The nanobody covered a largely helical, acid-rich surface of nucleoid-associated protein A9Q86_08975 from Flavobacteriales, where hydrophobic side chains lay among the carboxylates and loops formed the rim. All structures and binding outcomes described here were computed, not measured.

Target sequence: MFGDMMGMMGKLKETQKKVEATKERLHNVLIDMNSHDEKVKVTITANRTLKSITIDDELLQDKDMLEDYLILTINKAIARATTVHETEVSAVAKEGMPNIPGMDMFK

Starting nanobody: QVQLAESGGGLVQPGGSLRLSCSASGGDFEKLMMGWYRQAPGKQRELVASIYGKGGRFTNYADSVKGRFTISRDNVEKRVYLEMNNLKPEDTAVYYCNAFRRADEYWGQGTQVTVSS

Structure prediction before any mutation:
Amino acid sequence: MFGDMMGMMGKLKETQKKVEATKERLHNVLIDMNSHDEKVKVTITANRTLKSITIDDELLQDKDMLEDYLILTINKAIARATTVHETEVSAVAKEGMPNIPGMDMFK
Amino acid sequence: QVQLAESGGGLVQPGGSLRLSCSASGGDFEKLMMGWYRQAPGKQRELVASIYGKGGRFTNYADSVKGRFTISRDNVEKRVYLEMNNLKPEDTAVYYCNAFRRADEYWGQGTQVTVSS
């Protein structure tokens, strides 16, 4: 009985360390997202840090056009990075502590 | 909220022509960046043509349709057209109208184009 509780506490601490290690590794996971016509290209990490933006010179001729391309493409990049981040972190958390009520709260 | 509706698809023989139309309702039509995309069975959706910039002054075409397809825009009727000439069997796909403005992107339901003998 005491060994089961100490074993559970040990798994919790190990899982927390694995989750933090996963978040650190995600700095090196690169995601490319382009506008549908490839006039804007974005690279972002799975921790949602923008690494580069490439813009076709044609877009520079119309400020509203450029802003719309950037907003859409960057938001898509952030959404994809968020999905990758949540999937990786959730998988590691569930591996270490299956069947724990409220596990979805670690998202 | 912008709603898009495509029309003009159908069955046509090789070498034939079709005109696709996309009506847009809601929003500020003149500020929408718009285009046509297509998806053949088992393939990824691909750009066919886009029309963008103030007054629709910029157009872009996939290499496979240059010289055969023409995109155009009618700001009064709030429509975008795709004139498709000299159609080939490889043009067979579902054609989708797309629009975006700021953070929002919109897609139509698609219209089937089939080019077959």

Residues are numbered sequentially along each chain, not by an antibody scheme. The target presented M65, Y69 and L72, flanked by acidic E58, D64, E67 and D68, with H36, D37 and K39 in a nearby loop. Every mutation was in the binder, and each variant was compared with the incumbent, the best design so far.

The first variant was Y52→R/G55→D, both in CDR2. Y52 had hydrogen-bonded to target K39 and E58 and rested against M65, while G55 had no steady contact. The variant was predicted to bind better and became the incumbent. R52 formed a salt bridge with target E58, kept M65 and hydrogen-bonded to Y69, which probably outweighed its closeness to the positive K39. D55 made no steady contact.

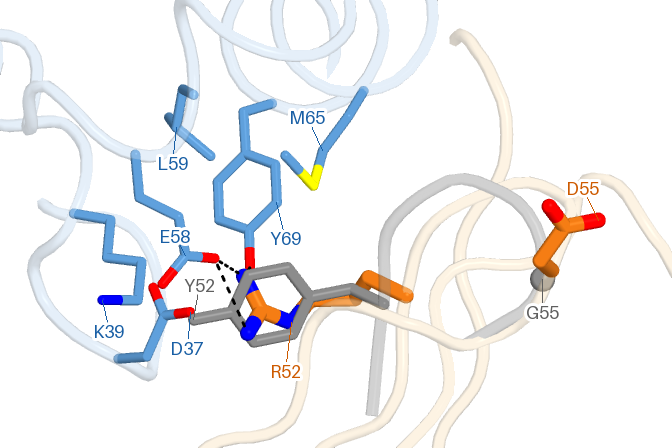
Y52→R/G55→D near target K39, E58, M65 and Y69, with old side chains gray, new ones orange and target residues blue. Dashes in these pictures mark polar contacts in a single prediction; some don't hold up in repeat predictions, and the text doesn't count them.

In M33→L/A103→S, the CDR1 methionine had lain against target M65 and D68, and the CDR3 alanine had grazed I71, L72 and N75. Predicted binding was far worse. L33 only brushed target Y69, S103 remained marginal, and R52 lost its salt bridge. Branched leucine may have lacked methionine's reach.

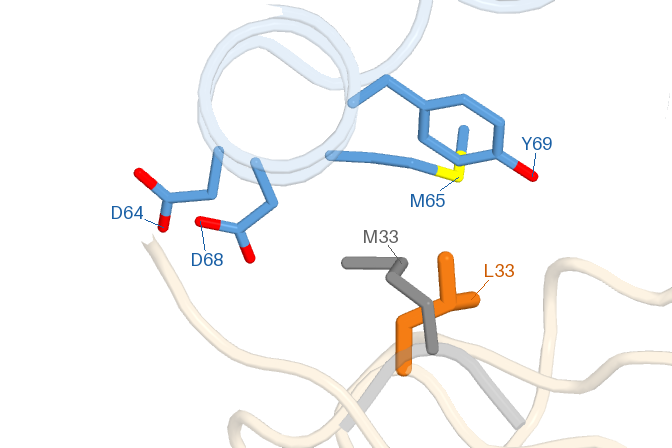
M33→L beside target M65, D68 and Y69.

A103→W/E105→H changed the same alanine along with CDR3 E105, which had hydrogen-bonded to target H36, touched L72 and formed a salt bridge with K76. This variant was predicted to bind far worse and could not be placed reliably. Tryptophan may have crowded the helix, and histidine lacked a charge to complement target K76.

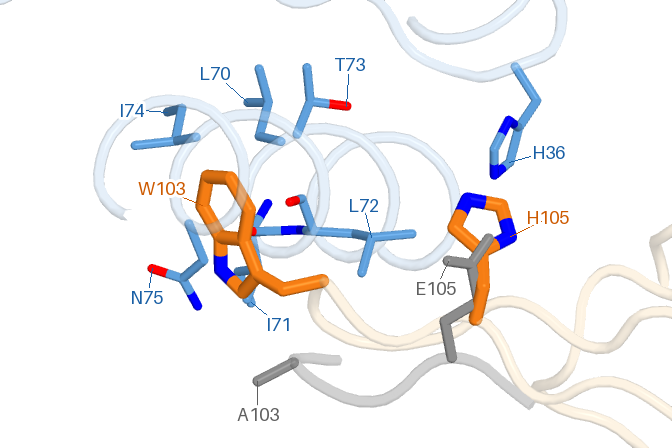
A103→W/E105→H laid onto the incumbent's pose, near target H36, I71, L72 and N75.

D28→I/R52→Y altered a CDR1 residue with no steady contact and the arginine that engaged target E58, M65 and Y69. The model predicted worse binding. Y52 regained its hydrogen bonds to target K39 and E58 but offered no salt bridge or Y69 contact. Since I28 stayed clear of the target, position 52 was the likelier cause.

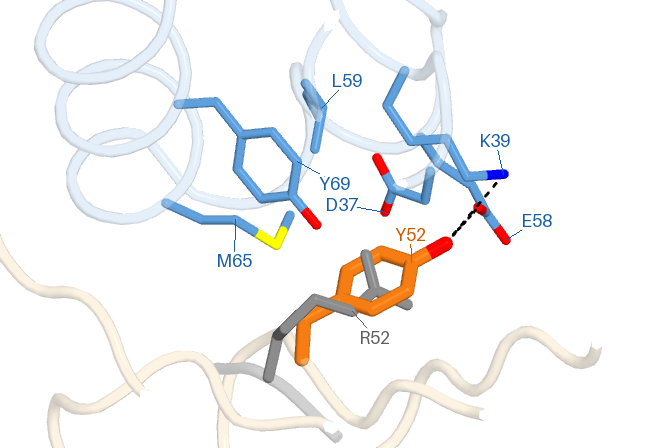
R52→Y among target K39, E58, M65 and Y69.

Two aromatic residues changed in F58→Y/F100→H. Binder F58, in CDR2, had lain across target E58, Q61, D62 and M65, and F100, in CDR3, across D68, Y69 and L72. The pair was predicted to bind far worse, with no dependable placement. Both rings became more polar, which plausibly weakened the hydrophobic packing.

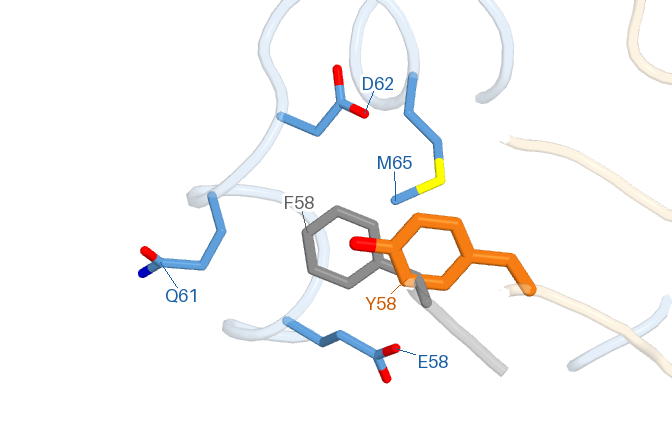
F58→Y beside target E58, Q61, D62 and M65.

K31→R/F100→L combined a change at CDR1 K31, which had only skimmed target D68, with another at the phenylalanine over Y69 and L72. Binding was expected to be far worse, and the arrangement was uncertain. Leucine preserved hydrophobicity, so the ring's size and flatness may have mattered, although R31 could have contributed.

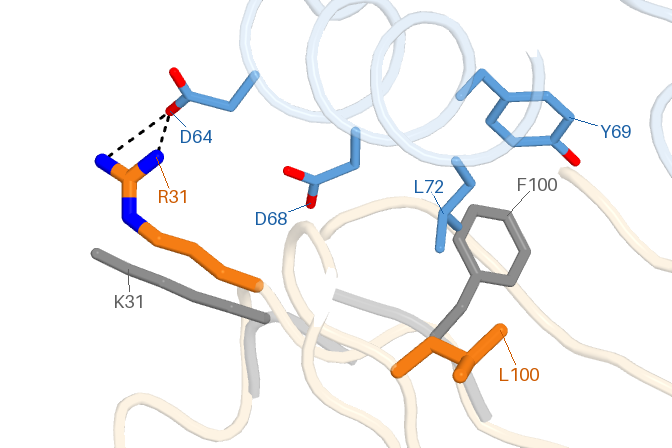
K31→R/F100→L near target D64, D68, Y69 and L72.

R102→K/D104→Y lay within CDR3. R102 had made salt bridges with target E67 and D68 and a backbone hydrogen bond to D68, whereas D104 had no steady partner. The variant was predicted to bind worse. K102 kept the backbone bond and touched target I71 but lost the salt bridges, and Y104 merely grazed L72. Arginine's broad guanidinium group probably spanned the carboxylates better than lysine's amine.

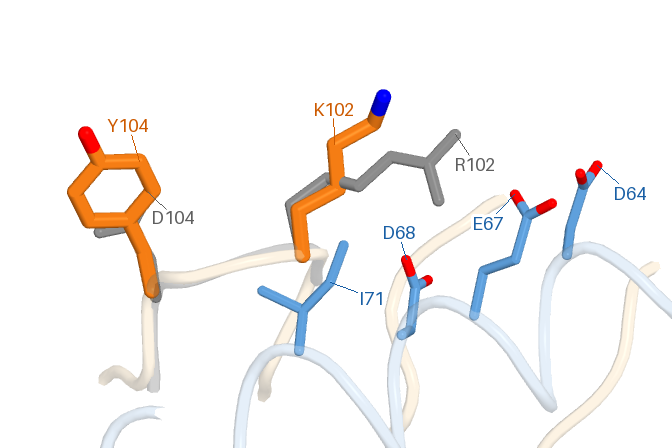
R102→K/D104→Y near target D64, E67, D68 and I71.

In R57→L/E105→Y, CDR2 R57 had brushed target Q61, and E105 had engaged H36, L72 and K76. Far worse binding was predicted, without a trustworthy complex. Losing the charge opposite target K76 seemed more consequential than losing the slight contact of R57.

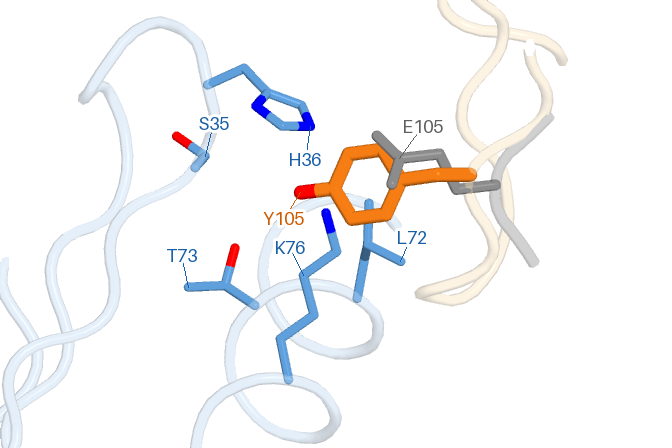
E105→Y laid onto the incumbent's pose, near target H36, L72 and K76.

R52→Y/R102→K replaced the arginines paired with target E58 and with E67 and D68, respectively. It was predicted to bind worse. Neither replacement formed a salt bridge, and binder E105 lost its hydrogen bond to target H36. The result agreed with the earlier variants containing either mutation.

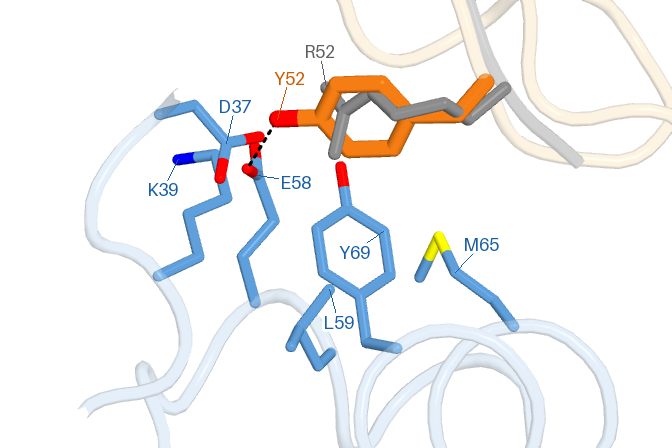
R52→Y near target K39, E58, M65 and Y69.

R52→K/F58→D changed two CDR2 residues that had both contacted target E58 and M65. The prediction was for far worse binding, and no convincing pose emerged. Aspartate removed a ring and brought negative charge toward target E58 and D62, a likely mismatch that left the effect of lysine unclear.

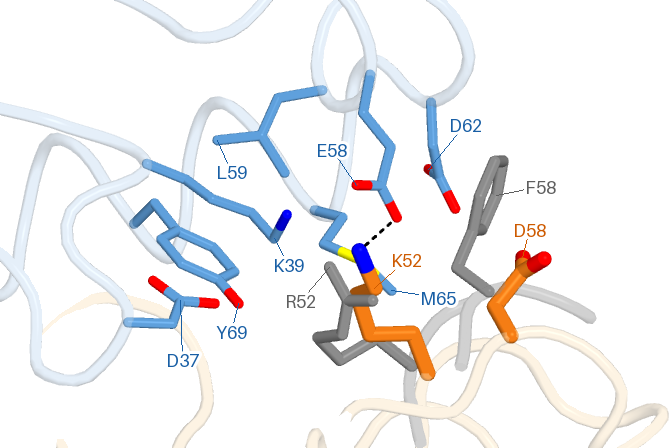
R52→K/F58→D near target E58, D62, M65 and Y69.

F100→T/E105→D shortened two residues that had shared target L72, the first also touching D68 and Y69 and the second H36 and K76. This variant, too, was predicted to bind far worse and had no reliable placement. Threonine offered little hydrophobic surface, and aspartate, though still acidic, may have fallen short of target K76.

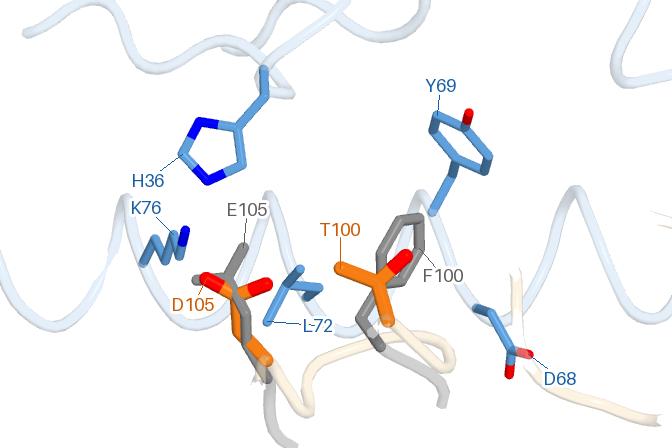
F100→T/E105→D laid onto the incumbent's pose, near target H36, Y69, L72 and K76.

F58→R/F100→M exchanged the rings over target M65 and over Y69 and L72 for flexible chains. Computed binding was far worse, and the pose was unresolved. Apparently, a positive charge near acids and a nonpolar methionine could not together replace the two rigid faces.

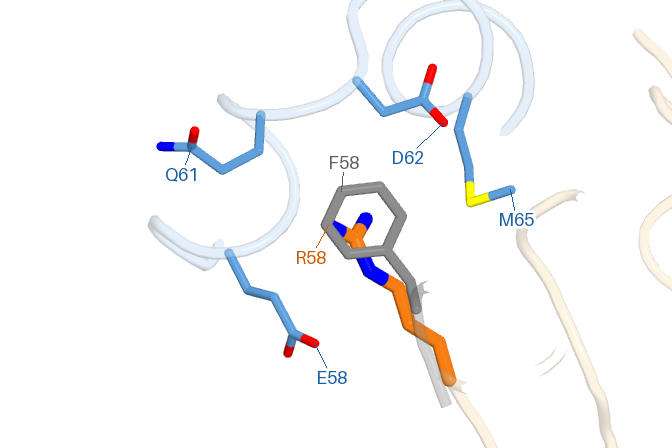
F58→R beside target E58, Q61, D62 and M65.

R52→S/F58→N put small polar groups where large side chains had covered target E58, Q61, D62, M65 and Y69. The variant was predicted to bind far worse. Of those partners only M65 remained, touched by N58 and faintly by S52. Extra packing from binder M33 and R102 evidently did not compensate.

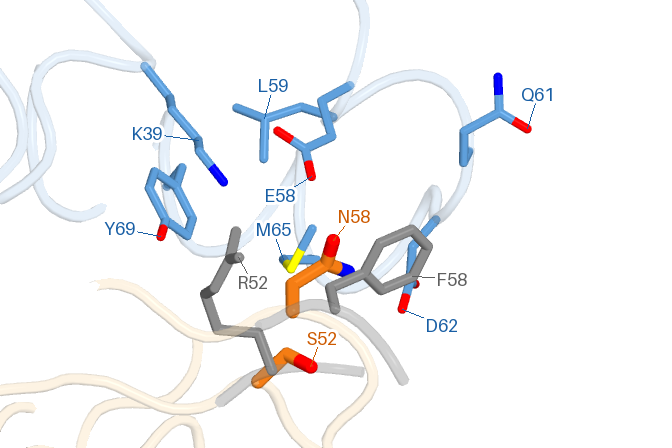
R52→S/F58→N near target E58, Q61, M65 and Y69.

R57→Q/F58→Y altered the arginine skimming target Q61 and the adjacent ring spanning E58 to M65. Predicted binding was worse. Y58 retained target E58 and M65 and hydrogen-bonded to Q61, while Q57 had no steady contact. Binder R52 gained a salt bridge with target D37, but E105 lost its bond to H36, so the contacts gave no clear explanation. The milder loss suggested that F100→H had contributed to the earlier result with Y58.

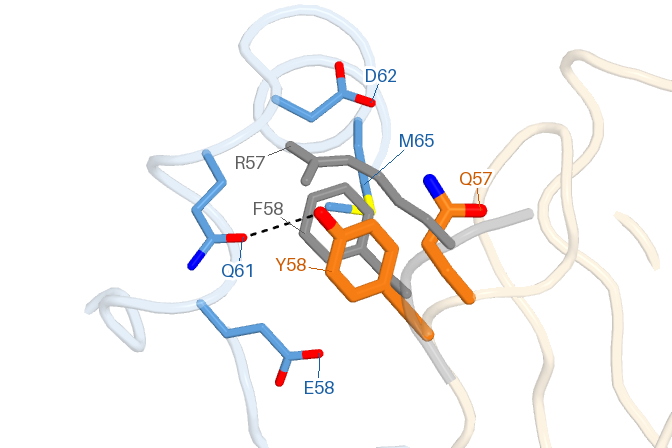
R57→Q/F58→Y beside target E58, Q61, D62 and M65.

M33→Q/R57→S replaced the methionine against target M65 and D68 and the arginine at the edge of Q61. This variant was predicted to bind better and became the incumbent. Q33 preserved methionine's contacts and added a hydrogen bond to target D68, and the backbone of binder K54 bonded to D62. S57 had no steady contact. Glutamine probably suited this partly acidic site by combining similar reach with a hydrogen-bond donor, though it was not tested alone.

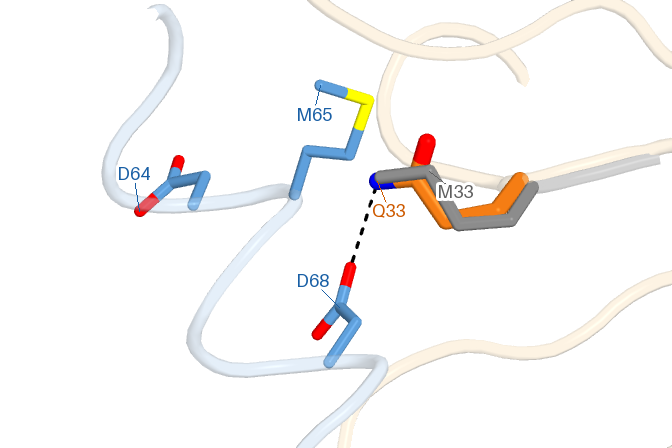
M33→Q beside target D64, M65 and D68.

In F58→M/R102→S, the phenylalanine had covered target E58, Q61 and M65, and the arginine had formed salt bridges with D64, E67 and D68. The variant was predicted to bind far worse and could not be positioned with confidence. Serine could not complement the acidic cluster, and losing the ring may have added to the cost.

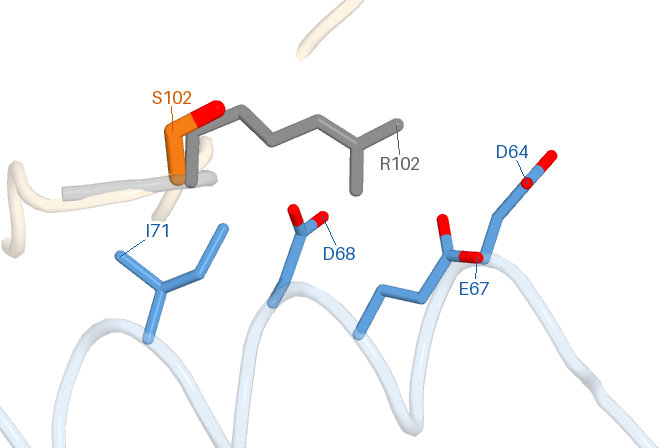
R102→S near target D64, E67, D68 and I71.

The best design overall carried M33→Q/Y52→R/G55→D/R57→S. It was predicted to bind far better than the starting nanobody, with moderate confidence in the modelled interface.

Final sequence: QVQLAESGGGLVQPGGSLRLSCSASGGDFEKLQMGWYRQAPGKQRELVASIRGKDGSFTNYADSVKGRFTISRDNVEKRVYLEMNNLKPEDTAVYYCNAFRRADEYWGQGTQVTVSS

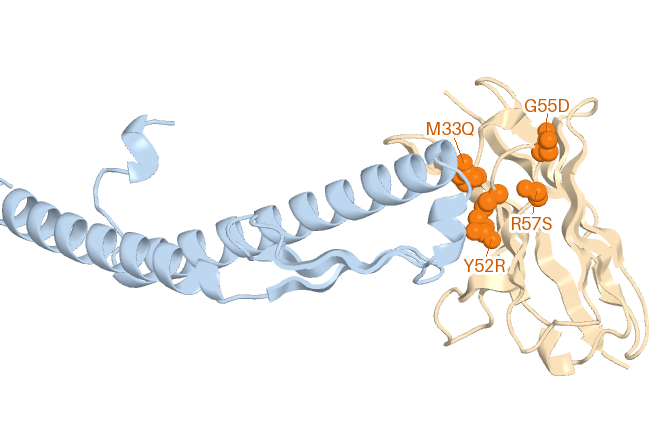
The final complex, with the target pale blue, the binder pale orange and side chains that differ from the start as orange spheres.

The predictions favored a binder that matched this surface's acids while covering its hydrophobic residues. That meant arginine at 52 for target E58 and Y69, arginine at 102 for D64, E67 and D68, and glutamine at 33 for M65 and D68. Phenylalanines at 58 and 100 covered target M65 and the Y69 and L72 patch, while glutamate at 105 met H36 and K76. Binder R101, paired with target D68, and framework Y37, L47 and W107, against the H36 and D37 loop, also contributed contacts but were never varied.

Because mutations came in pairs, these preferences remained inferences. The predictions argued against replacing either phenylalanine, even conservatively, against exchanging the arginines at 52 and 102, even for lysine, and against shortening or neutralizing E105.